# Side-chain swaps in a minibinder against a CobW C-terminal domain

The target is a CobW C-terminal domain-containing protein from Mycobacteriales.

Target sequence: MTFTAERPFHPERLEAALAQLQRLLRSKGFFWLASRPDLAAIWSQAGPNLTFEAGAYWSALDMPPGQELVFIGIKLDRPHVRDLLNSALLTDVELDAGPQAWLRYPDPFPHWGAAHEHA

Starting minibinder: NESDDNAEALALKSFKNYTEKIKKEAHKIADKYKKEHPELKDYDIEDEDDFDILIEILEEVFDDDQLDIFMDYYVILRMILKKKKRRKQ

This is the structural model for those sequences.
């Protein structure tokens, strides 16, 4: 299953969605977090281990920001996974508020370096 | 600051080296399975539509390391295609 989107994730709603995705066997990709908007974040899950890592700046990659996630699992409930991830995306109002508003969102995720240390 | 640009350039170089390694390993795995499955001979892992078909067929027979490499390559492939779309605009 692939998930694509052209708007960032809200950090707190993504955390809530991840709690419901922990049964997935594998997931990988890059994602756009509103609270850290300039970086392509790296998503990697193998079994119980989910890591988020800093990638490169979107500007250095010469690509538009967005979500590009792949999920693989036995009996994967694709509509449910899509609904969870869609619920974590910024709404039209939040998107229009822009990065200055997004930077004020509470961000529950560890620093990028901390994710490296847990692997 | 020029130090920030230098750090960004170094990270991009490391990312490119990693992506070339993964691309090479993904091709090696695909070539192995194409020998065992002649019906897959014409599928190109560098084509997004072909790759979607290949990973769906092969995910049940991949070991954990092969699947991990193929998923990493898929992410890289989608990055490349996203860049091509931007440069055409």
């Amino acid at each position: 299953m692939t998930f694509t989107a052209e708007r960032p994730f809200h950090p707190e709603r993504l955390e809530a969605a991840l709690a419901q995705l922990q049964r997935l066997l594998r997931s990988k990709g890059f994602f756009w977090l509103a609270s850290r908007p300039d970086l392509a974040a790296i998503w990697s899950q193998a079994g119980p281990n989910l890591t988020f890592e800093a990638g490169a700046y979107w500007s250095a990659l010469d690509m538009p920001p967005g979500q590009e996630l792949v999920f693989i699992g036995i009996k994967l409930d694709r509509p449910h996974v899509r609904d969870l991830l869609n619920s974590a995306l910024l709404t039209d109002v939040e998107l229009d508020a822009g990065p200055q508003a997004w930077l004020r969102y509470p961000d529950p995720f560890p620093h990028w370096g901390a994710a490296h240390e847990h692997a | 600051n020029e130090s920030d640009d230098n750090a960004e350039a170094l990270a991009l170089k490391s990312f490119k080296n990693y992506t070339e390694k993964i691309k090479k390993e993904a091709h090696k795995i695909a070539d192995k399975y194409k020998k065992e499955h002649p019906e897959l001979k014409d599928y190109d892992i560098e084509d997004e539509d072909d790759f979607d078909i290949l990973i769906e067929i092969l995910e049940e027979v991949f070991d954990d390391d092969q699947l991990d490499i193929f998923m990493d390559y898929y992410v890289i492939l989608r990055m490349i295609l996203k860049k091509k779309k931007r440069r055409k605009q």

Every structure and binding outcome here is a prediction, and nothing has been measured.

## 1. M79D

After M79D, the binder is predicted to hold the target more loosely than the starting sequence, which remains the working design. Met79, on the binder's third helix, packs against target Phe30 and Met63; with aspartate, the model finds no reliable pose. A short, charged side chain probably suits this greasy patch poorly.

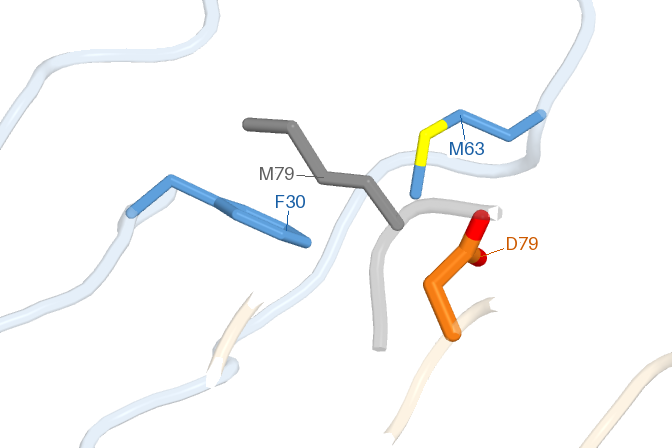
M79D beside target Phe30 and Met63, with the old side chain gray, the new one orange and target residues blue. In every panel, a dashed line is a polar contact in that particular model; the text counts only contacts that most of the models share.

## 2. E8D

With E8D in place, predicted binding stays level, and the swap is dropped. Glu8, in the binder's first helix, rests on target Tyr57 and Ala60, while the shorter aspartate only grazes Tyr57. That packing appears dispensable.

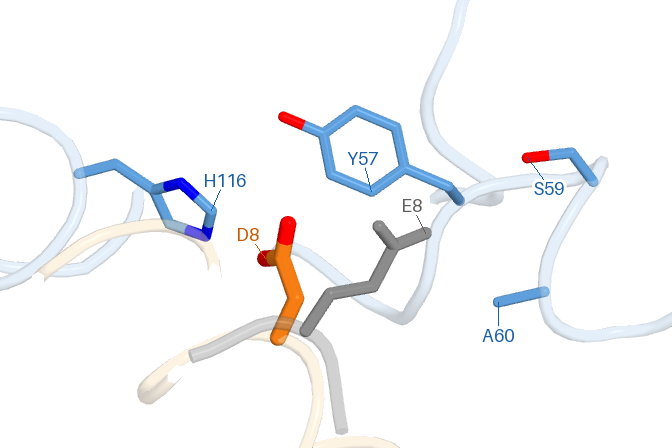
E8D near target Tyr57, Ser59, Ala60 and His116.

## 3. R87S

Introducing R87S brings no shift in predicted binding, so Arg87 stays. Neither side chain makes lasting contact with the target from this spot near the binder's C-terminus.

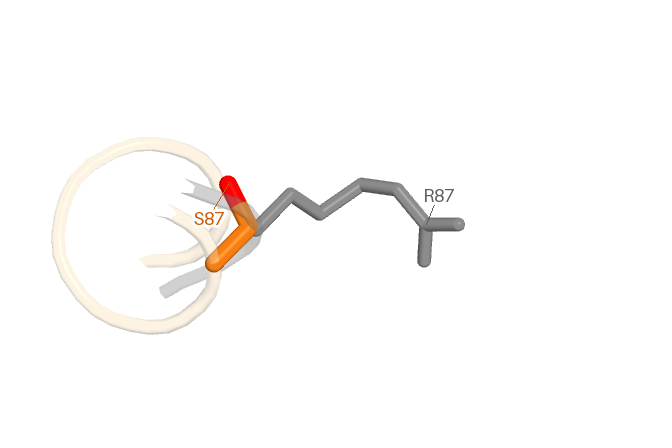
R87S, with no target residue close enough to draw.

## 4. M79E

The model says M79E weakens the interface, and Met79 is retained. Its packing on target Phe30 and Met63 again gives way to an uncertain pose. Glutamate is closer to methionine in length than aspartate is, which points to charge as the likely problem.

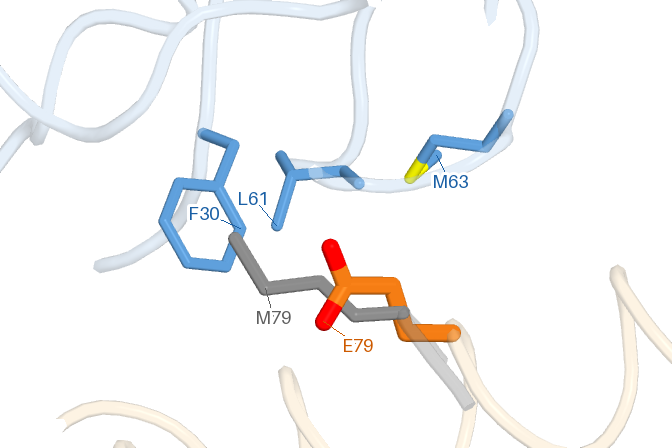
M79E beside target Phe30, Leu61 and Met63.

## 5. Y74M

Variant Y74M is modelled as equivalent to the working design and is set aside. Tyr74, in the third helix, covers target Thr2 and Val70. Methionine keeps only Val70, and binder Lys82 slips off target Met63 and Pro64. The aromatic ring seems optional.

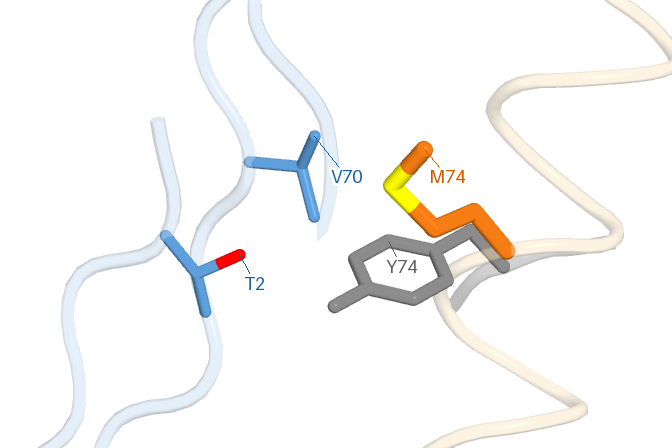
Y74M beside target Thr2 and Val70.

## 6. L67S

All told, the L67S variant is predicted to bind more strongly and becomes the working design. Leu67, early in the third helix, packs on target Arg26, whereas serine only brushes Arg26 and Ile72.

Elsewhere, binder Glu56 and Glu59 engage target Arg78, and binder Tyr74 hydrogen-bonds to target Glu68. Binder Phe15 leaves target Leu61, and binder Asp72 and Val75 stop packing on target Lys28. Removing bulk may let the binder settle into a better position.

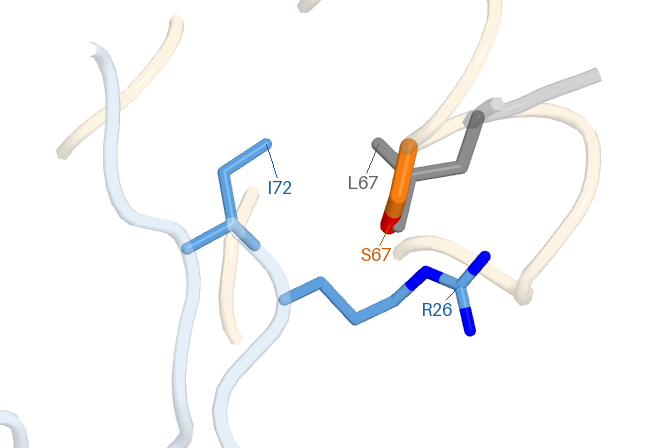
L67S beside target Arg26 and Ile72.

## 7. K82L

After K82L, the binder is expected to grip more tightly, and the swap carries forward. Lys82, late in the third helix, packs on target Met63, Pro64 and Glu68 and forms a salt bridge with Glu68. Leucine keeps the packing without the bridge. It may fit the nonpolar surfaces better, though the contacts alone do not explain the gain.

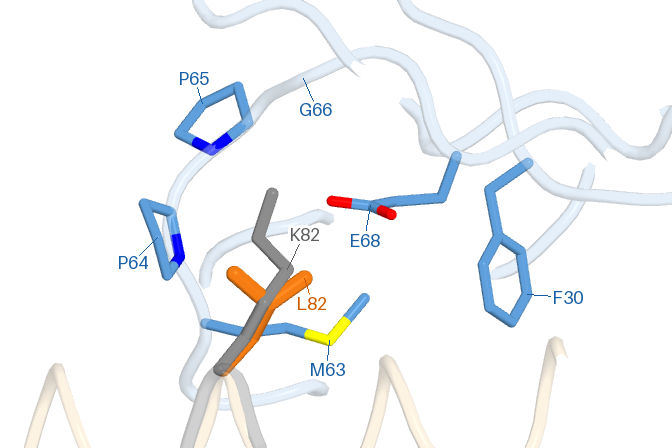
K82L among target Phe30, Met63, Pro64 and Glu68.

## 8. E60L/R78K

With E60L/R78K in place, predicted binding falls sharply, and both swaps are discarded. Binder loop residue Glu60 packs on target Ile74 and hydrogen-bonds to the Lys75 backbone, while binder Arg78 forms a salt bridge with target Glu68. The variant has no dependable pose. Leucine's side chain cannot hydrogen-bond and lysine lacks arginine's broad charged head, so either could be responsible.

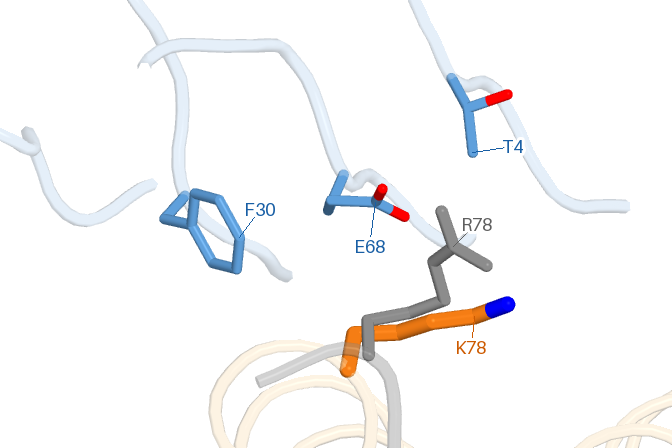
The binder's R78K swap near target Thr4, Phe30 and Glu68.

## 9. D72E

Introducing D72E leaves predicted binding unchanged, so Asp72 stays. Either acid reaches from the third helix to form a salt bridge with target Lys28. With glutamate, binder Val75 gains packing on that lysine while binder Asp68 loses its bridge to it, perhaps an even trade.

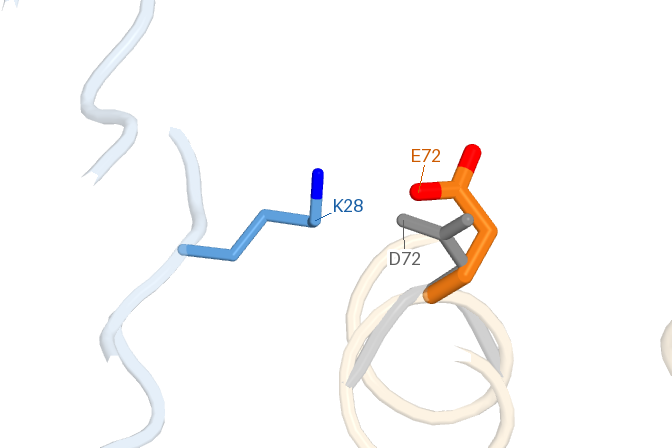
D72E beside target Lys28.

## 10. E59Y/R87K

The model says E59Y/R87K weakens the interface, and the pair is dropped. Glu59, in the binder's second helix, forms a salt bridge with target Arg78; tyrosine instead packs on target Leu25 and Ile72. Binder Asp52 also loses target Thr2, and binder Glu56 comes off Arg78.

Binder Arg87 only skims target Asp62, and lysine makes no lasting contact. Since serine is tolerated at 87, the bulky tyrosine is the likelier cause, though it is not tested alone.

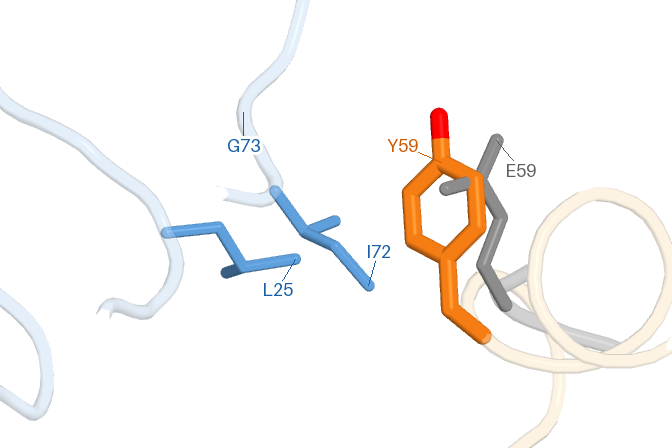
E59Y near target Leu25, Ile72 and Gly73.

## 11. E60D/K83R

Variant E60D/K83R is modelled as an improved binder and becomes the working design. Asp60 keeps the hydrogen bond to the target's Lys75 backbone but gives up glutamate's packing on Ile74. Binder Lys83 hardly reaches target Leu61, Asp62 and Met63, whereas arginine hydrogen-bonds to the Leu61 backbone and packs on Asp62 and Met63. Its longer reach plausibly helps, but the two swaps cannot be credited separately.

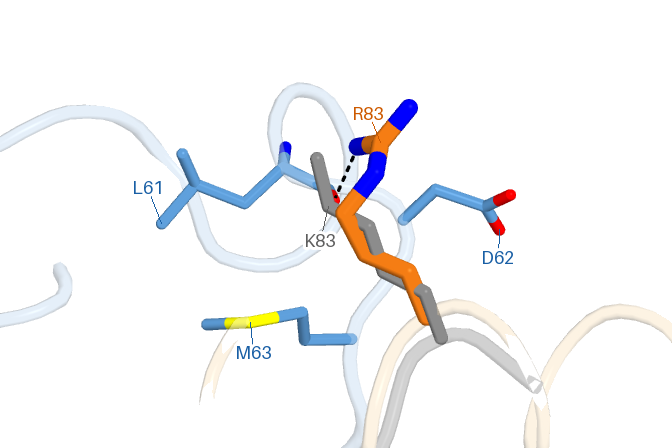
K83R beside target Leu61, Asp62 and Met63.

## 12. D68Y/Y74L

All told, the D68Y/Y74L variant is predicted to bind far more weakly and is discarded. In the working design, binder Asp68 forms a salt bridge with target Arg26, and binder Tyr74 packs on target Thr2 and Val70. The variant finds no reliable pose. Replacing an acid with a large ring beside positive charges is a plausible cause, but leucine at 74 may contribute.

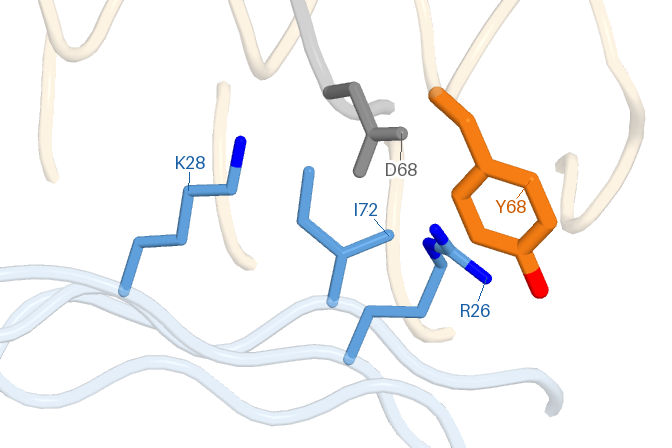
D68Y near target Arg26, Lys28 and Ile72.

## 13. S67I

After S67I, the predicted hold on the target is much looser, so Ser67 stays. Serine now sits against target Ile72, while isoleucine packs on target Arg26, as leucine did. Binder Asp52 and Asp60 lose their hydrogen bonds to target Thr2 and Lys75, and binder Phe62 leaves Ile72. Bulk at 67 seems to pull the second helix and its loop out of place.

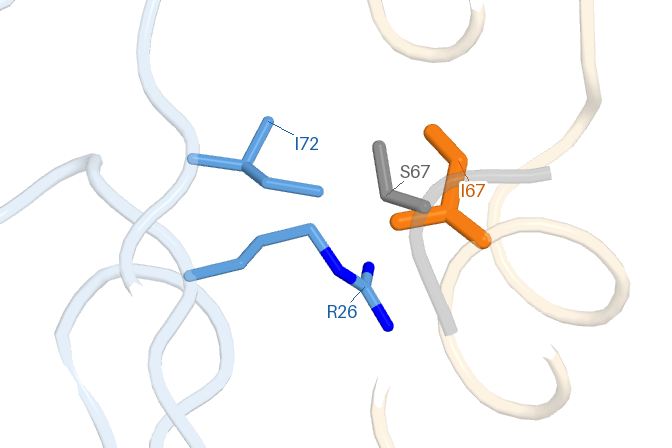
S67I beside target Arg26 and Ile72.

## 14. D68E/L82R

With D68E/L82R in place, predicted binding rises, and both swaps carry forward. Binder Asp68 bridges only to target Arg26, while the longer glutamate also reaches Lys28.

Binder Leu82 packs on target Phe30, Met63, Pro64 and Glu68. Arginine keeps much of that packing, adds salt bridges to target Glu6 and Glu68, and hydrogen-bonds to the backbone of Ala5, Pro64 and Pro65. Its branched head can serve more partners at once than the original lysine's amine, which may explain the fit. Neither swap is tested alone.

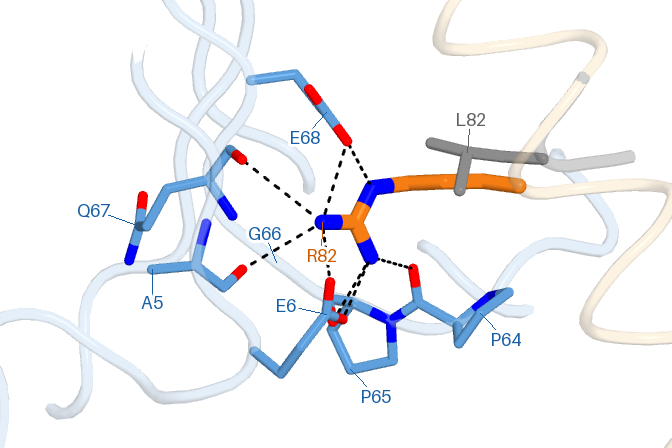
L82R among target Ala5, Glu6, Pro64, Pro65, Gly66 and Glu68.

## 15. E59A

Introducing E59A improves predicted binding, and alanine joins the working design. Glu59 hydrogen-bonds to the target's Gly73 backbone and forms a salt bridge with target Arg78; alanine only grazes target Ile72, Gly73 and Ile74. Binder Ile55 gains packing on target Met1, while binder Ser67 leaves Ile72. A small side chain may let the second helix seat better, consistent with the decline seen in the variant carrying tyrosine here.

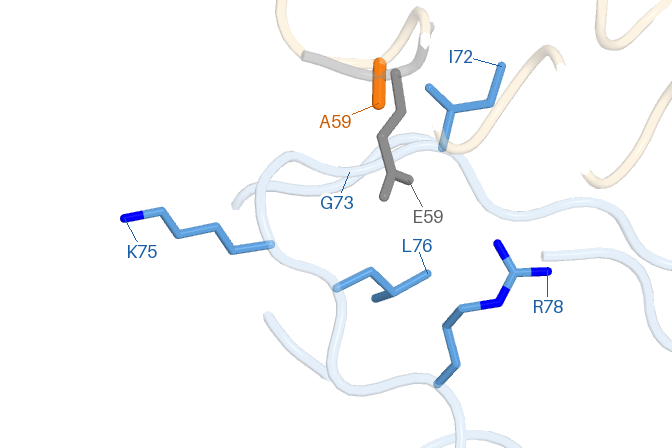
E59A near target Ile72, Gly73, Lys75 and Arg78.

## 16. R86K

The model says R86K leaves the interface intact, and Arg86 stays. From the end of the third helix, both side chains pack on target Asp62, Met63 and Pro64 and form a salt bridge with Asp62. Either long, positive residue appears sufficient.

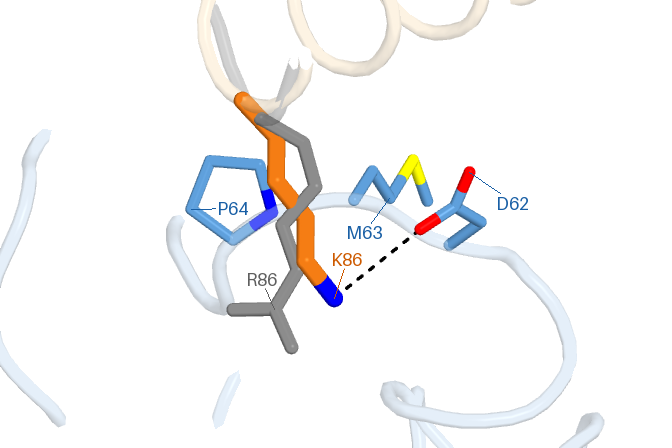
R86K beside target Asp62, Met63 and Pro64.

## 17. L10F

Variant L10F is modelled as equivalent to the working design and is not kept. Neither leucine nor phenylalanine at this first-helix position makes steady contact with the target.

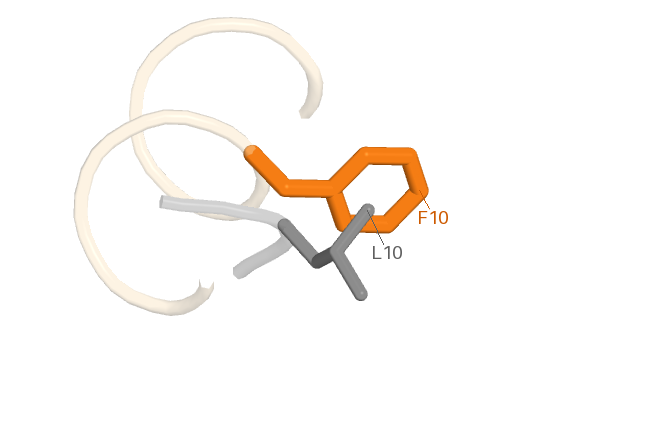
L10F, with no target residue close enough to draw.

## The best design and what the target favors

The best design is variant 15, carrying E59A/E60D/L67S/D68E/K82R/K83R relative to the start. It is predicted to bind far better than the starting minibinder, with a confidently modelled interface.

Final sequence: NESDDNAEALALKSFKNYTEKIKKEAHKIADKYKKEHPELKDYDIEDEDDFDILIEILADVFDDDQSEIFMDYYVILRMILRRKKRRKQ

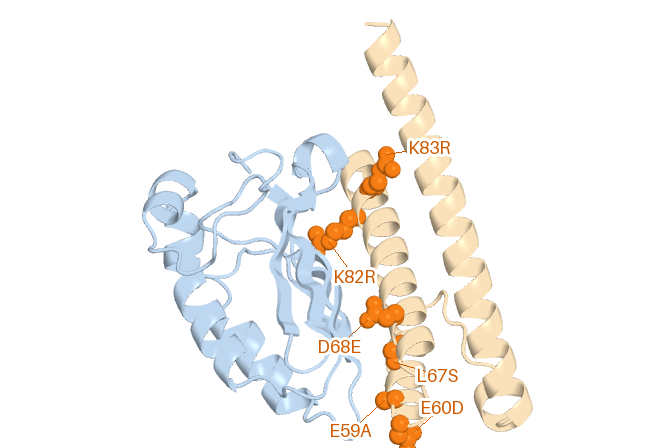
The final complex, with the target pale blue, the binder pale orange and side chains that differ from the start as orange spheres.

The predictions favor a nonpolar stripe along the binder's third helix. Met71, Tyr74, Val75 and Met79 cover a target surface that includes Phe30, Met63, Val70 and Ile72, and methionine can stand in at 74.

Matched charges flank that stripe. Binder Asp64, Glu68 and Asp72 face target Arg26 and Lys28. Further along, binder Arg78 and Arg82 meet target Glu68, with Arg82 also reaching Glu6 and nearby backbone, and either arginine or lysine at 86 pairs with target Asp62. From the second helix and loop, binder Phe51, Asp52, Ile55 and Phe62 contact the target's N-terminus and Ile72, while binder Asp52 and Glu56 pair with target Arg78.

The predictions favor small residues at binder positions 59 and 67, even at the cost of direct contacts, and are indifferent to the swaps tried singly at 8, 10 and 87. They argue against acids at 79, bulky hydrophobic residues at 67, and the combinations E60L/R78K, D68Y/Y74L and E59Y/R87K.